The target is putative xanthine dehydrogenase subunit A.

Target sequence: MRDILPEIEQWLAEGEEIALATVVRTAGSSPRPVGAKMAVTRSGRMAGSVSGGCVEGAVFEVALQVLESGRPQLVQYGISDEMAWDVGLSCGGVIDVFVEPLVRRG

Starting nanobody, numbered sequentially along its chain: EVQLVESGGGLVQPGGSLTLSCAASGFTESPSWMAWYRQAPGKKRELVAGILKTGPTNYMDSVKGRFTISRDNAKNSVYLQMNSLRAEDTAVYYCAANPKPYSGKMYWGQGTLVTVSS

In silico complex, binder last:
């Protein structure tokens, strides 16, 4: 959270609509720990990461849906690493990601 | 067999421009999401820009306004126009595609090197 807070504060000051994705559960190998966050604006700005590259596109699509509907979603991703390279990206396992609109209430 | 092939990398001066291209083959339908990632020496891979089949794009803040992602769904190709290049943009750039957003399955290219000399 602290690593993306400056971006979030800037975007809020600019009037952006923000969705916040949080890793809430992991099973098996996961590139990011529980509590890892990614923030996405409707205009397409991103900060942070939930998977180190494995499912960020899927989370972006869910984030846009959440901003459109106003309703949070809990989604589960199986992560696999079918790659042409030998790598430092570890994508094995399962993560649960909670995606919610970042709004002020009251 | 799914293949992603990048091209367009090279050596460029600061302030210069490059266009990266990626041709995807072996998909039965246009991938839901295509993107460019990069990995600098000693650093973790990071998402640079992504684009959904339906049009929406995203960018990391440090490249927004300088880089433009686009795609041609008929050709299953994705492009990255990189302008105002800086030394910190030096990295291997990887094309990536996810045919279905909820599967977690990502396909990767071999990478193309971009070097911005200072």
């Amino acid at each position: 959270m602290r690593d993306i807070l400056p971006e979030i504060e800037q975007w809020l000051a600019e009037g952006e609509e923000i969705a916040l994705a949080t890793v809430v559960r992991t099973a098996g190998s996961s590139p990011r720990p529980v509590g890892a966050k990614m923030a996405v604006t409707r205009s397409g700005r991103m900060a942070g990461s939930v998977s180190g590259g494995c499912v960020e596109g899927a989370v972006f699509e869910v984030a846009l849906q959440v901003l459109e509907s106003g309703r949070p979603q809990l989604v589960q991703y199986g992560i696999s690493d079918e790659m042409a390279w030998d790598v430092g990206l570890s994508c094995g396992g399962v993560i649960d990601v909670f995606v919610e609109p970042l709004v002020r209430r009251g | 067999e799914v293949q992603l092939v990048e091209s367009g990398g090279g050596l460029v001066q600061p302030g210069g421009s490059l266009t990266l291209s990626c041709a995807a083959s072996g998909f039965t339908e246009s991938p839901s999401w295509m993107a460019w990632y990069r990995q600098a020496p000693g650093k973790k891979r990071e998402l640079v820009a992504g684009i959904l089949k339906t049009g929406p794009t995203n960018y990391m803040d440090s490249v927004k306004g300088r880089f433009t992602i686009s795609r041609d769904n008929a050709k299953n190709s994705v492009y990255l126009q990189m302008n105002s290049l800086r030394a910190e943009d030096t990295a291997v750039y990887y094309c990536a595609a996810n045919p279905k957003p909820y599967s977690g399955k990502m396909y990767w290219g071999q990478g193309t090197l971009v070097t911005v000399s200072s």

Every structure and binding effect described here is computed, not measured.

## Round 1: P101L

Is predicted binding better after P101L in the binder's CDR3, or not?

Far better, yes, and this design becomes the running best. Proline rests against the target's A58, whereas leucine spans G57, A58 and E61, probably covering more of that helix with its longer nonpolar side chain. The binder's Y102 also gains contact with target A58 and a hydrogen bond to E61, and binder R45 now bonds to the backbone of target G52.

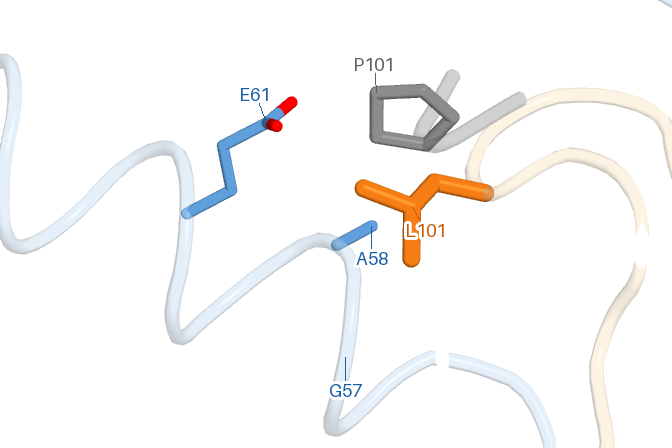
P101L beside target G57, A58 and E61, with the old side chain gray, the new one orange and target residues blue. These views use one predicted model apiece and draw its polar contacts as dashes; the text goes by what most predictions agree on, which may be fewer bonds.

## Round 2: G104P

Does G104P in CDR3 bring about stronger predicted binding than that of the running best?

No, the two are about level, and glycine stays. Its backbone hydrogen bond to target Y77 gives way to proline's faint contacts with C54, V55, Y77, G78 and M83. These may roughly offset the lost bond.

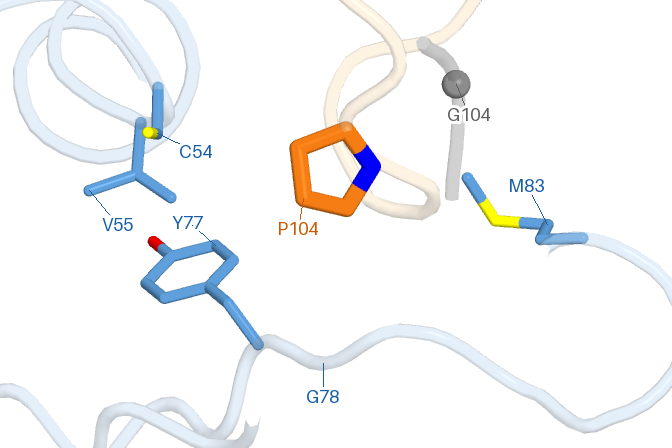
G104P near target C54, V55, Y77, G78 and M83, with the old binder laid onto the new pose.

## Round 3: P56S, T57F, Y102M

In what direction, if any, would P56S and T57F in CDR2, with Y102M in CDR3, move binding?

Downward, by prediction, so none is kept. Serine only grazes target F60 and L64, where proline sits snugly, and phenylalanine at 57 remains peripheral. Methionine meets target Y77 but gives up tyrosine's contacts with A58, V62 and V75 and its hydrogen bond to E61. The binder shifts, losing bonds to the target backbone at S43 and G52. Poorer packing at either 56 or 102 could contribute.

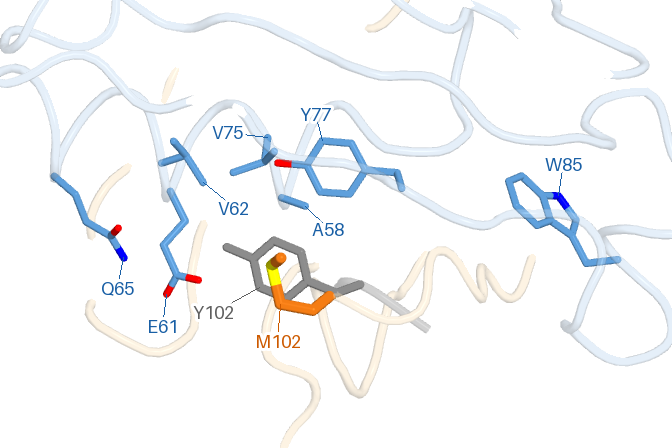
Y102M among target residues including A58, E61, V62, V75 and Y77.

## Round 4: T57Y, Y59I, Y102M

Is binding expected to be better after T57Y and Y59I in CDR2 plus Y102M in CDR3, or not?

It is expected to be far worse, and the set is dropped. In the running best, binder Y59 pairs its backbone with target G44 and M46, Y102 engages the helix around target E61, and T57 makes little contact. The variant cannot be placed reliably, so its contacts offer no explanation.

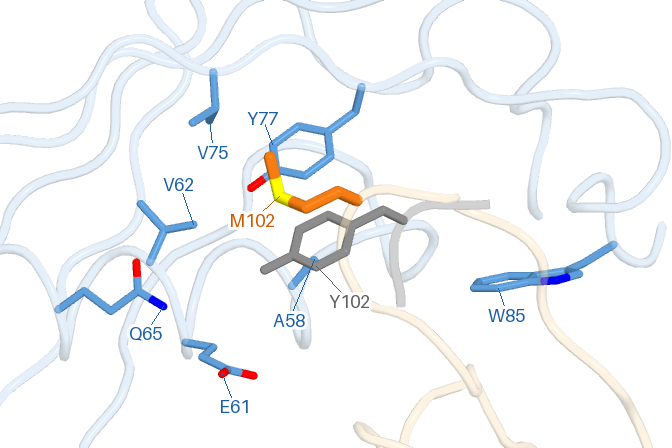
Y102M with target A58, E61, V62, V75 and their neighbors.

## Round 5: L52Y

Does L52Y in CDR2 give stronger binding than the running best?

No, predicted binding weakens sharply, and leucine is retained. It lies against F60 and E61 on the target helix, while the tyrosine variant has no dependable binding position. A larger, rigid ring with a polar tip may not fit that space.

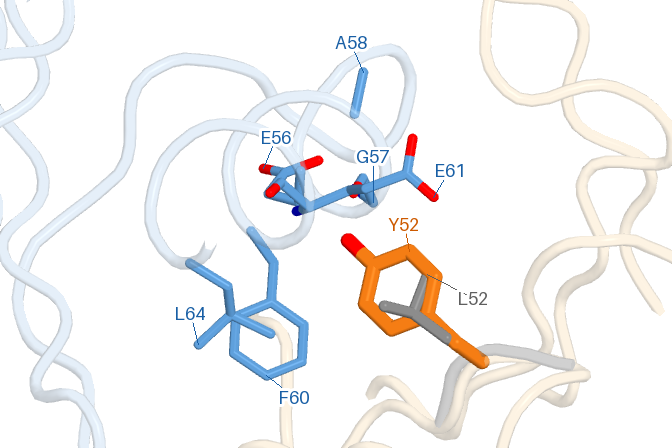
L52Y near target G57, F60, E61 and L64, with the variant laid onto the earlier design's pose.

## Round 6: T57I, K105T, M106G

Which way, if any, would T57I in CDR2, with K105T and M106G in CDR3, move binding?

Steeply downward in the model, so all three are discarded. Position 57 skims target G44 and F60 as before, and 105 goes from no lasting contact to a brush with target W85. Glycine at 106 loses methionine's contact with target G53. Removing that side chain may leave a gap or loosen the loop, though its effect is not isolated.

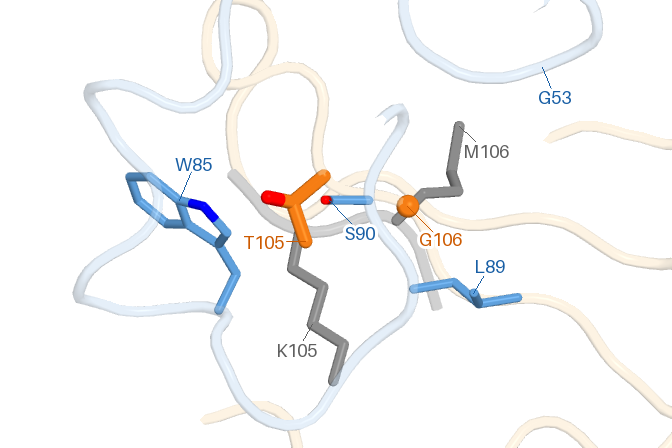
K105T and M106G with target G53, W85, L89 and S90.

## Round 7: Y59L, N98Y, Y102I

Is modelled binding better after Y59L in CDR2 with N98Y and Y102I in CDR3, or not?

It is much worse, and the running best stands. Beforehand, binder Y59 bonds to the target backbone, N98 lightly meets target C54, and Y102 bonds to target E61. Isoleucine cannot supply that last side-chain bond, but without a trustworthy structure for the variant the cause remains open.

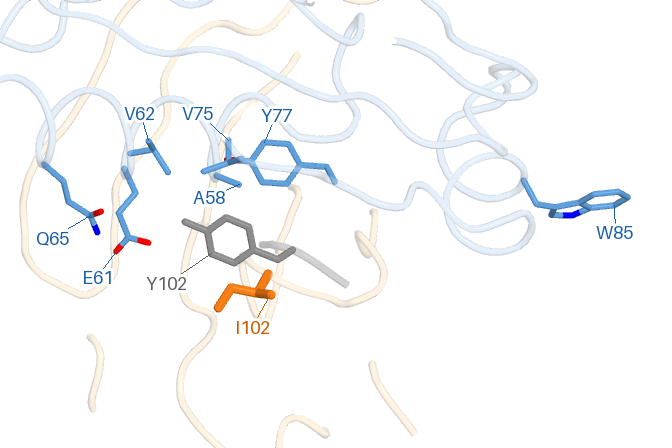
Y102I alongside target A58, E61, V62, V75 and Y77.

## Round 8: Y102T

Does Y102T alone, in CDR3, strengthen binding over the running best?

No, computed binding weakens, so tyrosine stays. Threonine holds no lasting contact with the target, the binder shifts, and its R45 loses the bond to target G52. Although threonine has a hydroxyl, it is probably too short to reach target E61 or to cover A58, V62 and V75 as tyrosine does.

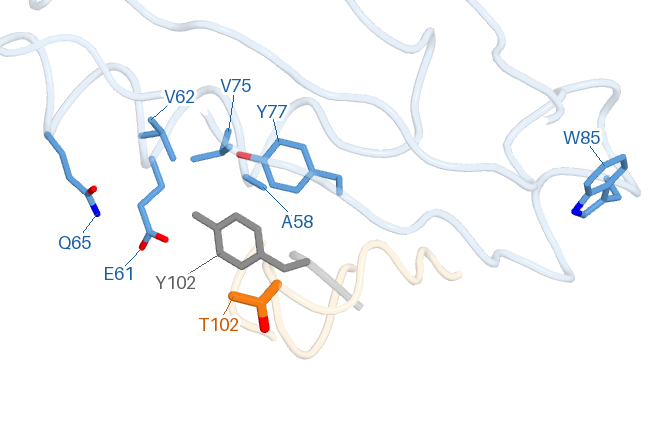
Y102T and the target surface around A58, E61, V62 and V75.

## Round 9: N58F, N98D, L101P

In what direction, if any, would N58F in CDR2, with N98D and L101P in CDR3, move predicted binding?

Far downward, and none is adopted. The original side chains meet the target at G44 and F60 (from 58), faintly at C54 (from 98), and at G57, A58 and E61 (from 101). No credible complex emerges afterward. L101P undoes the large gain of round 1 and is a likely contributor, although the other substitutions may also hurt.

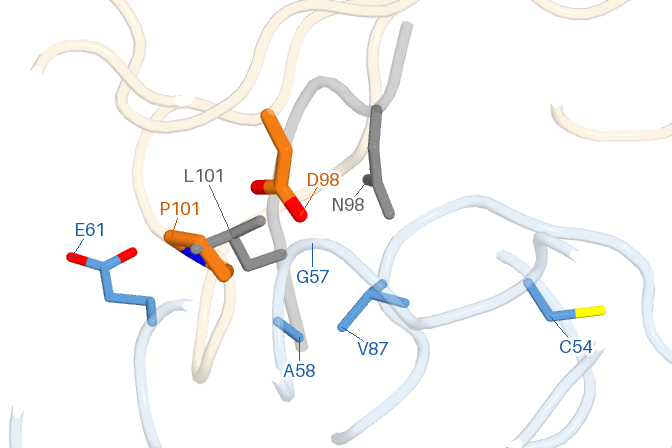
L101P and N98D with target C54, G57, A58, E61 and V87.

## Round 10: E29F, P56R, M106V

Is binding better after E29F in CDR1, P56R in CDR2 and M106V in CDR3, or not?

Better, yes, by prediction, and all three enter the running best. Arginine keeps proline's contacts with target F60 and L64 and adds a hydrogen bond to the backbone of R42, as suits a long hydrocarbon stem with a polar end. Position 106 trades target G53 for C54, while 29 makes no sustained contact in either form. This round alone cannot divide the credit.

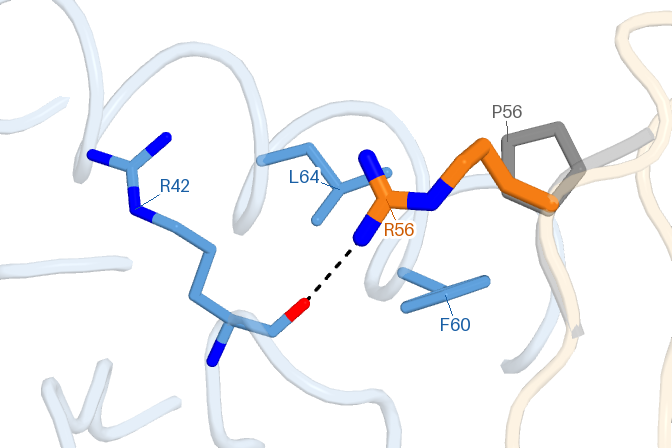
P56R beside target R42, F60 and L64.

## Round 11: G104M

Does G104M in CDR3 bring about stronger binding than that of the running best?

No, modelled binding weakens greatly, and glycine remains. Methionine presses against target C54, V55, Y77 and G78, but the backbone bond to Y77 disappears. Although binder Y37 gains a bond to target G53, binder R56 loses target F60, and binder D61 loses target W11 and M46. Since proline is tolerated here, the trouble may be that accommodating a long side chain disturbs distant contacts.

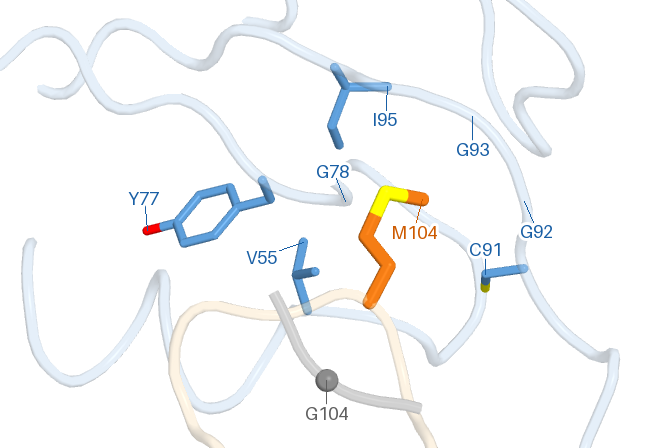
G104M near target V55, Y77, G78 and C91, with the old binder laid onto the new pose.

## Round 12: L101I

Which way, if any, would L101I in CDR3 move binding to the target?

Sharply downward, the prediction says, so leucine is kept. Its fit against target G57, A58 and E61 gives way to an uncertain placement of the whole binder. The two side chains match in size and are both nonpolar, which points to shape: isoleucine branches nearer the backbone and may suit the loop or the facing helix poorly.

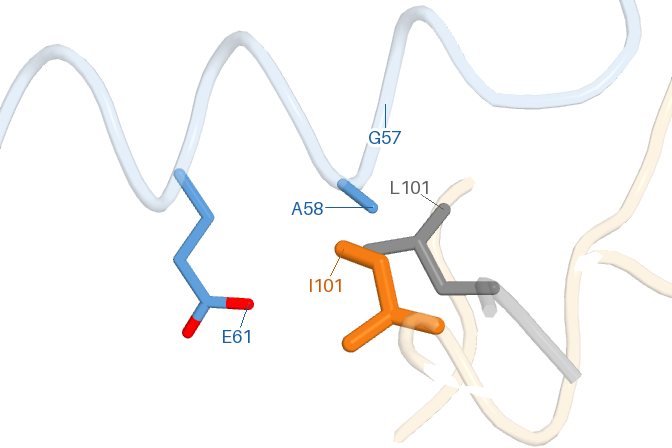
L101I with target G57, A58 and E61.

## Round 13: L52S, R56N, N58L

Is predicted binding better after L52S, R56N and N58L, all in CDR2, or not?

It is far worse, and the trio is set aside. Serine loses target F60 and scarcely reaches E61. Asparagine at 56 drops the bond to target R42 and only brushes F60 and L64, and binder Y102 loses its bond to target E61. Leucine at 58, however, adds target V40 and M46 to G44 and F60. The losses from shortening 52 and 56 plausibly outweigh that wider contact.

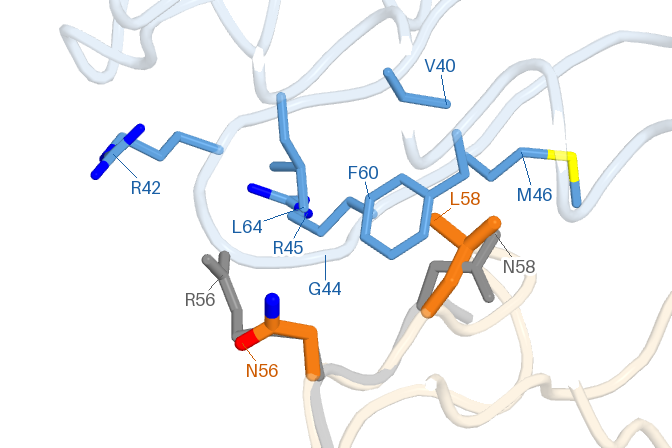
N58L and R56N among target V40, R42, G44, M46, F60 and L64.

## Round 14: V106M

Does V106M in CDR3 produce stronger binding than the running best?

No, computed binding is much weaker, so valine stays. Both side chains contact target C54, which leaves the result unexplained locally. Elsewhere, binder Y37 switches its hydrogen bond from target E56 to G53, binder R56 loses target F60, and binder N58 gains target M46. This lone reversal shows that valine matters in this design, perhaps because its compactness lets the binder sit better.

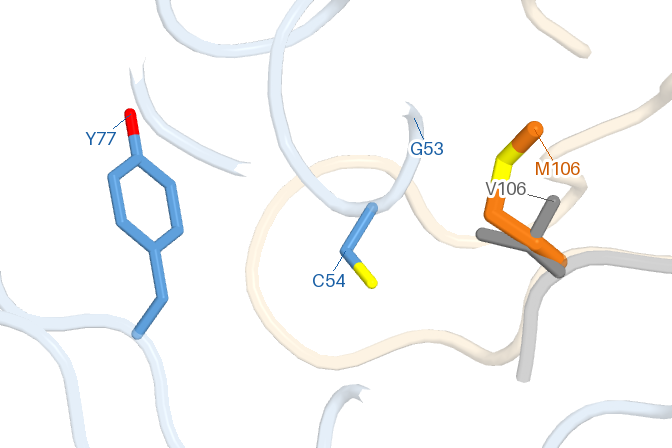
V106M next to target G53, C54 and Y77.

## Round 15: N98I

In what direction, if any, would N98I in CDR3 move expected binding?

A long way downward, and asparagine is retained. It makes only glancing contact with target C54 and Y77, yet the isoleucine variant has no reliable docked arrangement. Those contacts do not explain so large a loss; the small polar side chain may help shape the loop.

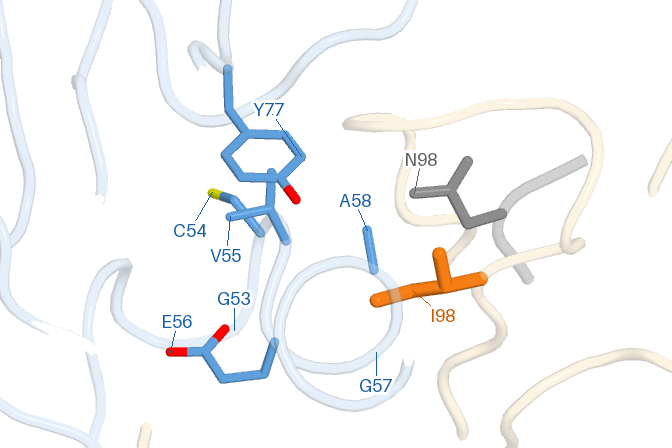
N98I with target G53 through A58 and Y77.

## Round 16: R56H, Y102P, S103T

Is binding better after R56H in CDR2 with Y102P and S103T in CDR3, or not?

It is predicted to be far worse, and nothing carries forward. Binder R56 and Y102 each supply packing and a hydrogen bond, to target R42 and E61 respectively, while S103 just skims target Y77 and M83. The new contacts are too uncertain to read. Histidine's shorter reach and the loss of tyrosine's ring and hydroxyl are both plausible causes.

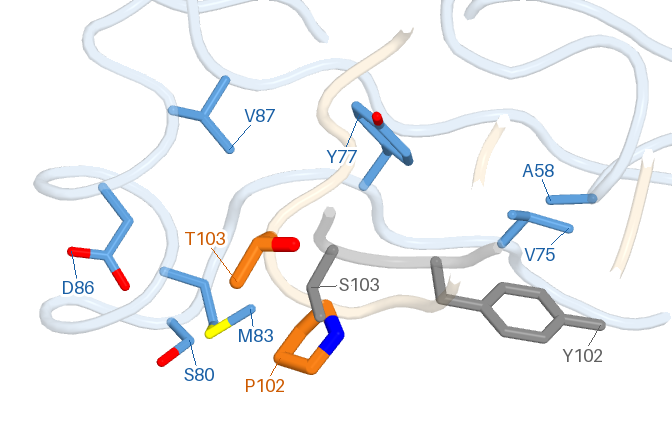
Y102P and S103T near target A58, V75, Y77 and M83, with the variant laid onto the earlier design's pose.

## Round 17: N58L

Does N58L alone, in CDR2, bring about stronger binding than that of the running best?

Yes, stronger binding is predicted, and this becomes the running best. Leucine keeps asparagine's contacts with target G44 and F60 and adds R45 and M46. A nonpolar side chain probably suits the methionine and phenylalanine there better than an amide does. Binder W33 also gains contact with target F60, binder Y37 settles against target E56, and binder N98 bonds to the backbone of target C54. In round 13, the accompanying substitutions apparently mask this benefit.

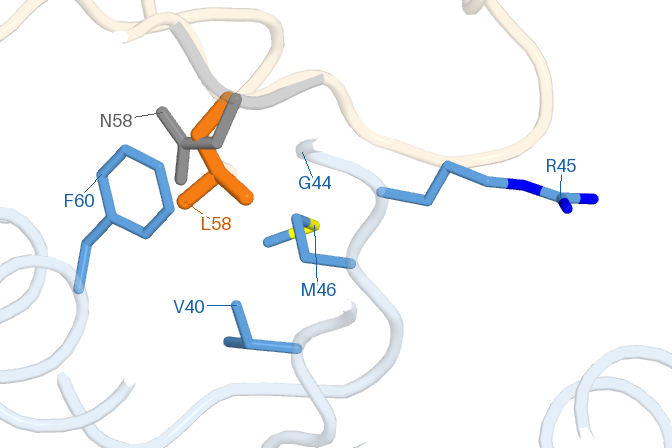
N58L with target V40, G44, R45, M46 and F60.

## Round 18: L58W, Y59M, S103I

Which way, if any, would L58W and Y59M in CDR2, with S103I in CDR3, move binding?

Far downward in the prediction, so the running best holds. Before the change, binder L58 and Y59 engage the target strand from G44 to M46, and S103 grazes target Y77. Afterward, the binder's position is unresolved. Tryptophan could crowd the backbone pairing next door, but no single substitution can be blamed.

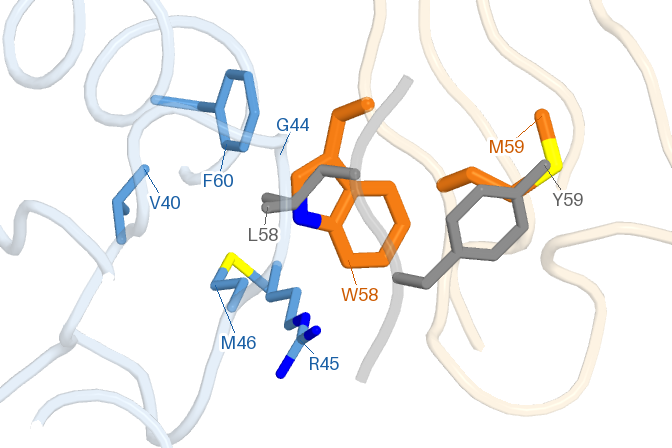
L58W and Y59M beside target V40, G44, R45, M46 and F60.

## Round 19: L101F, S103R, V106L

Is modelled binding better after L101F, S103R and V106L, all in CDR3, or not?

It is much worse, and none is kept. Phenylalanine retains target A58 and E61 but loses G57. Position 103 swaps a faint contact with target Y77 for one with E82, and leucine at 106 only skirts target G53, C54 and L89, where valine sits firmly against C54. Despite some gains elsewhere, binder W33 loses target E56 and F60, and binder Y37 loses its bond to E56. The added bulk may keep the binder from seating closely.

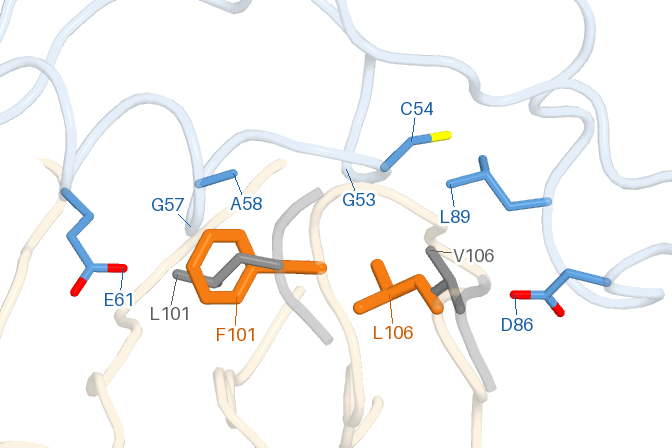
L101F and V106L among target G53, C54, G57, A58, E61 and L89.

## The resulting design and its lessons

The best design overall comes from round 17. It carries E29F, P56R, N58L, P101L and M106V, and is predicted to bind far better than the start, with a confidently modelled interface.

Final sequence: EVQLVESGGGLVQPGGSLTLSCAASGFTFSPSWMAWYRQAPGKKRELVAGILKTGRTLYMDSVKGRFTISRDNAKNSVYLQMNSLRAEDTAVYYCAANPKLYSGKVYWGQGTLVTVSS

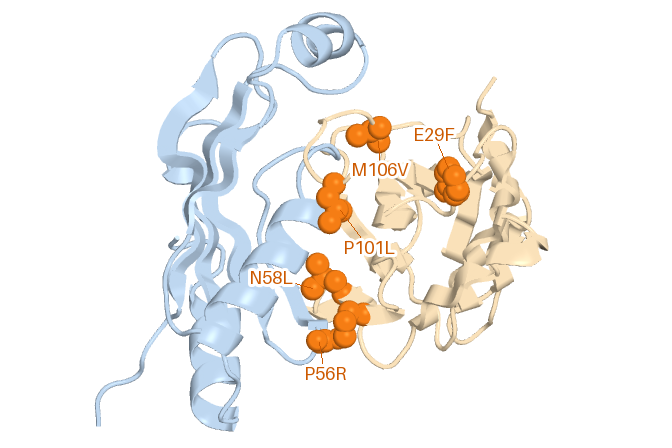
The whole final complex, with the target pale blue, the binder pale orange and side chains that differ from the start as orange spheres.

The predictions favor close, mostly nonpolar coverage of the target helix from E56 to L64. On the binder, that means leucine at 52 and 101, and tyrosine at 102 to combine ring packing with a hydrogen bond to target E61. Binder W33 and Y37 also meet this helix, though neither is varied.

Toward the target's R42 to M46, they favor leucine at binder position 58 and the retained backbone pairing of Y59 and D61. Arginine at 56 appears to suit this edge, but its benefit is never isolated. Near target C54, they favor small or compact binder residues: asparagine at 98, glycine or proline at 104, and valine at 106.

They disfavor tyrosine at 52, isoleucine at 98, isoleucine or proline at 101, a short side chain such as threonine at 102, and methionine at 104 or 106. Extra bulk or local contact is not enough, and the favored side chains are those whose shape fits while leaving the rest of the interface in place.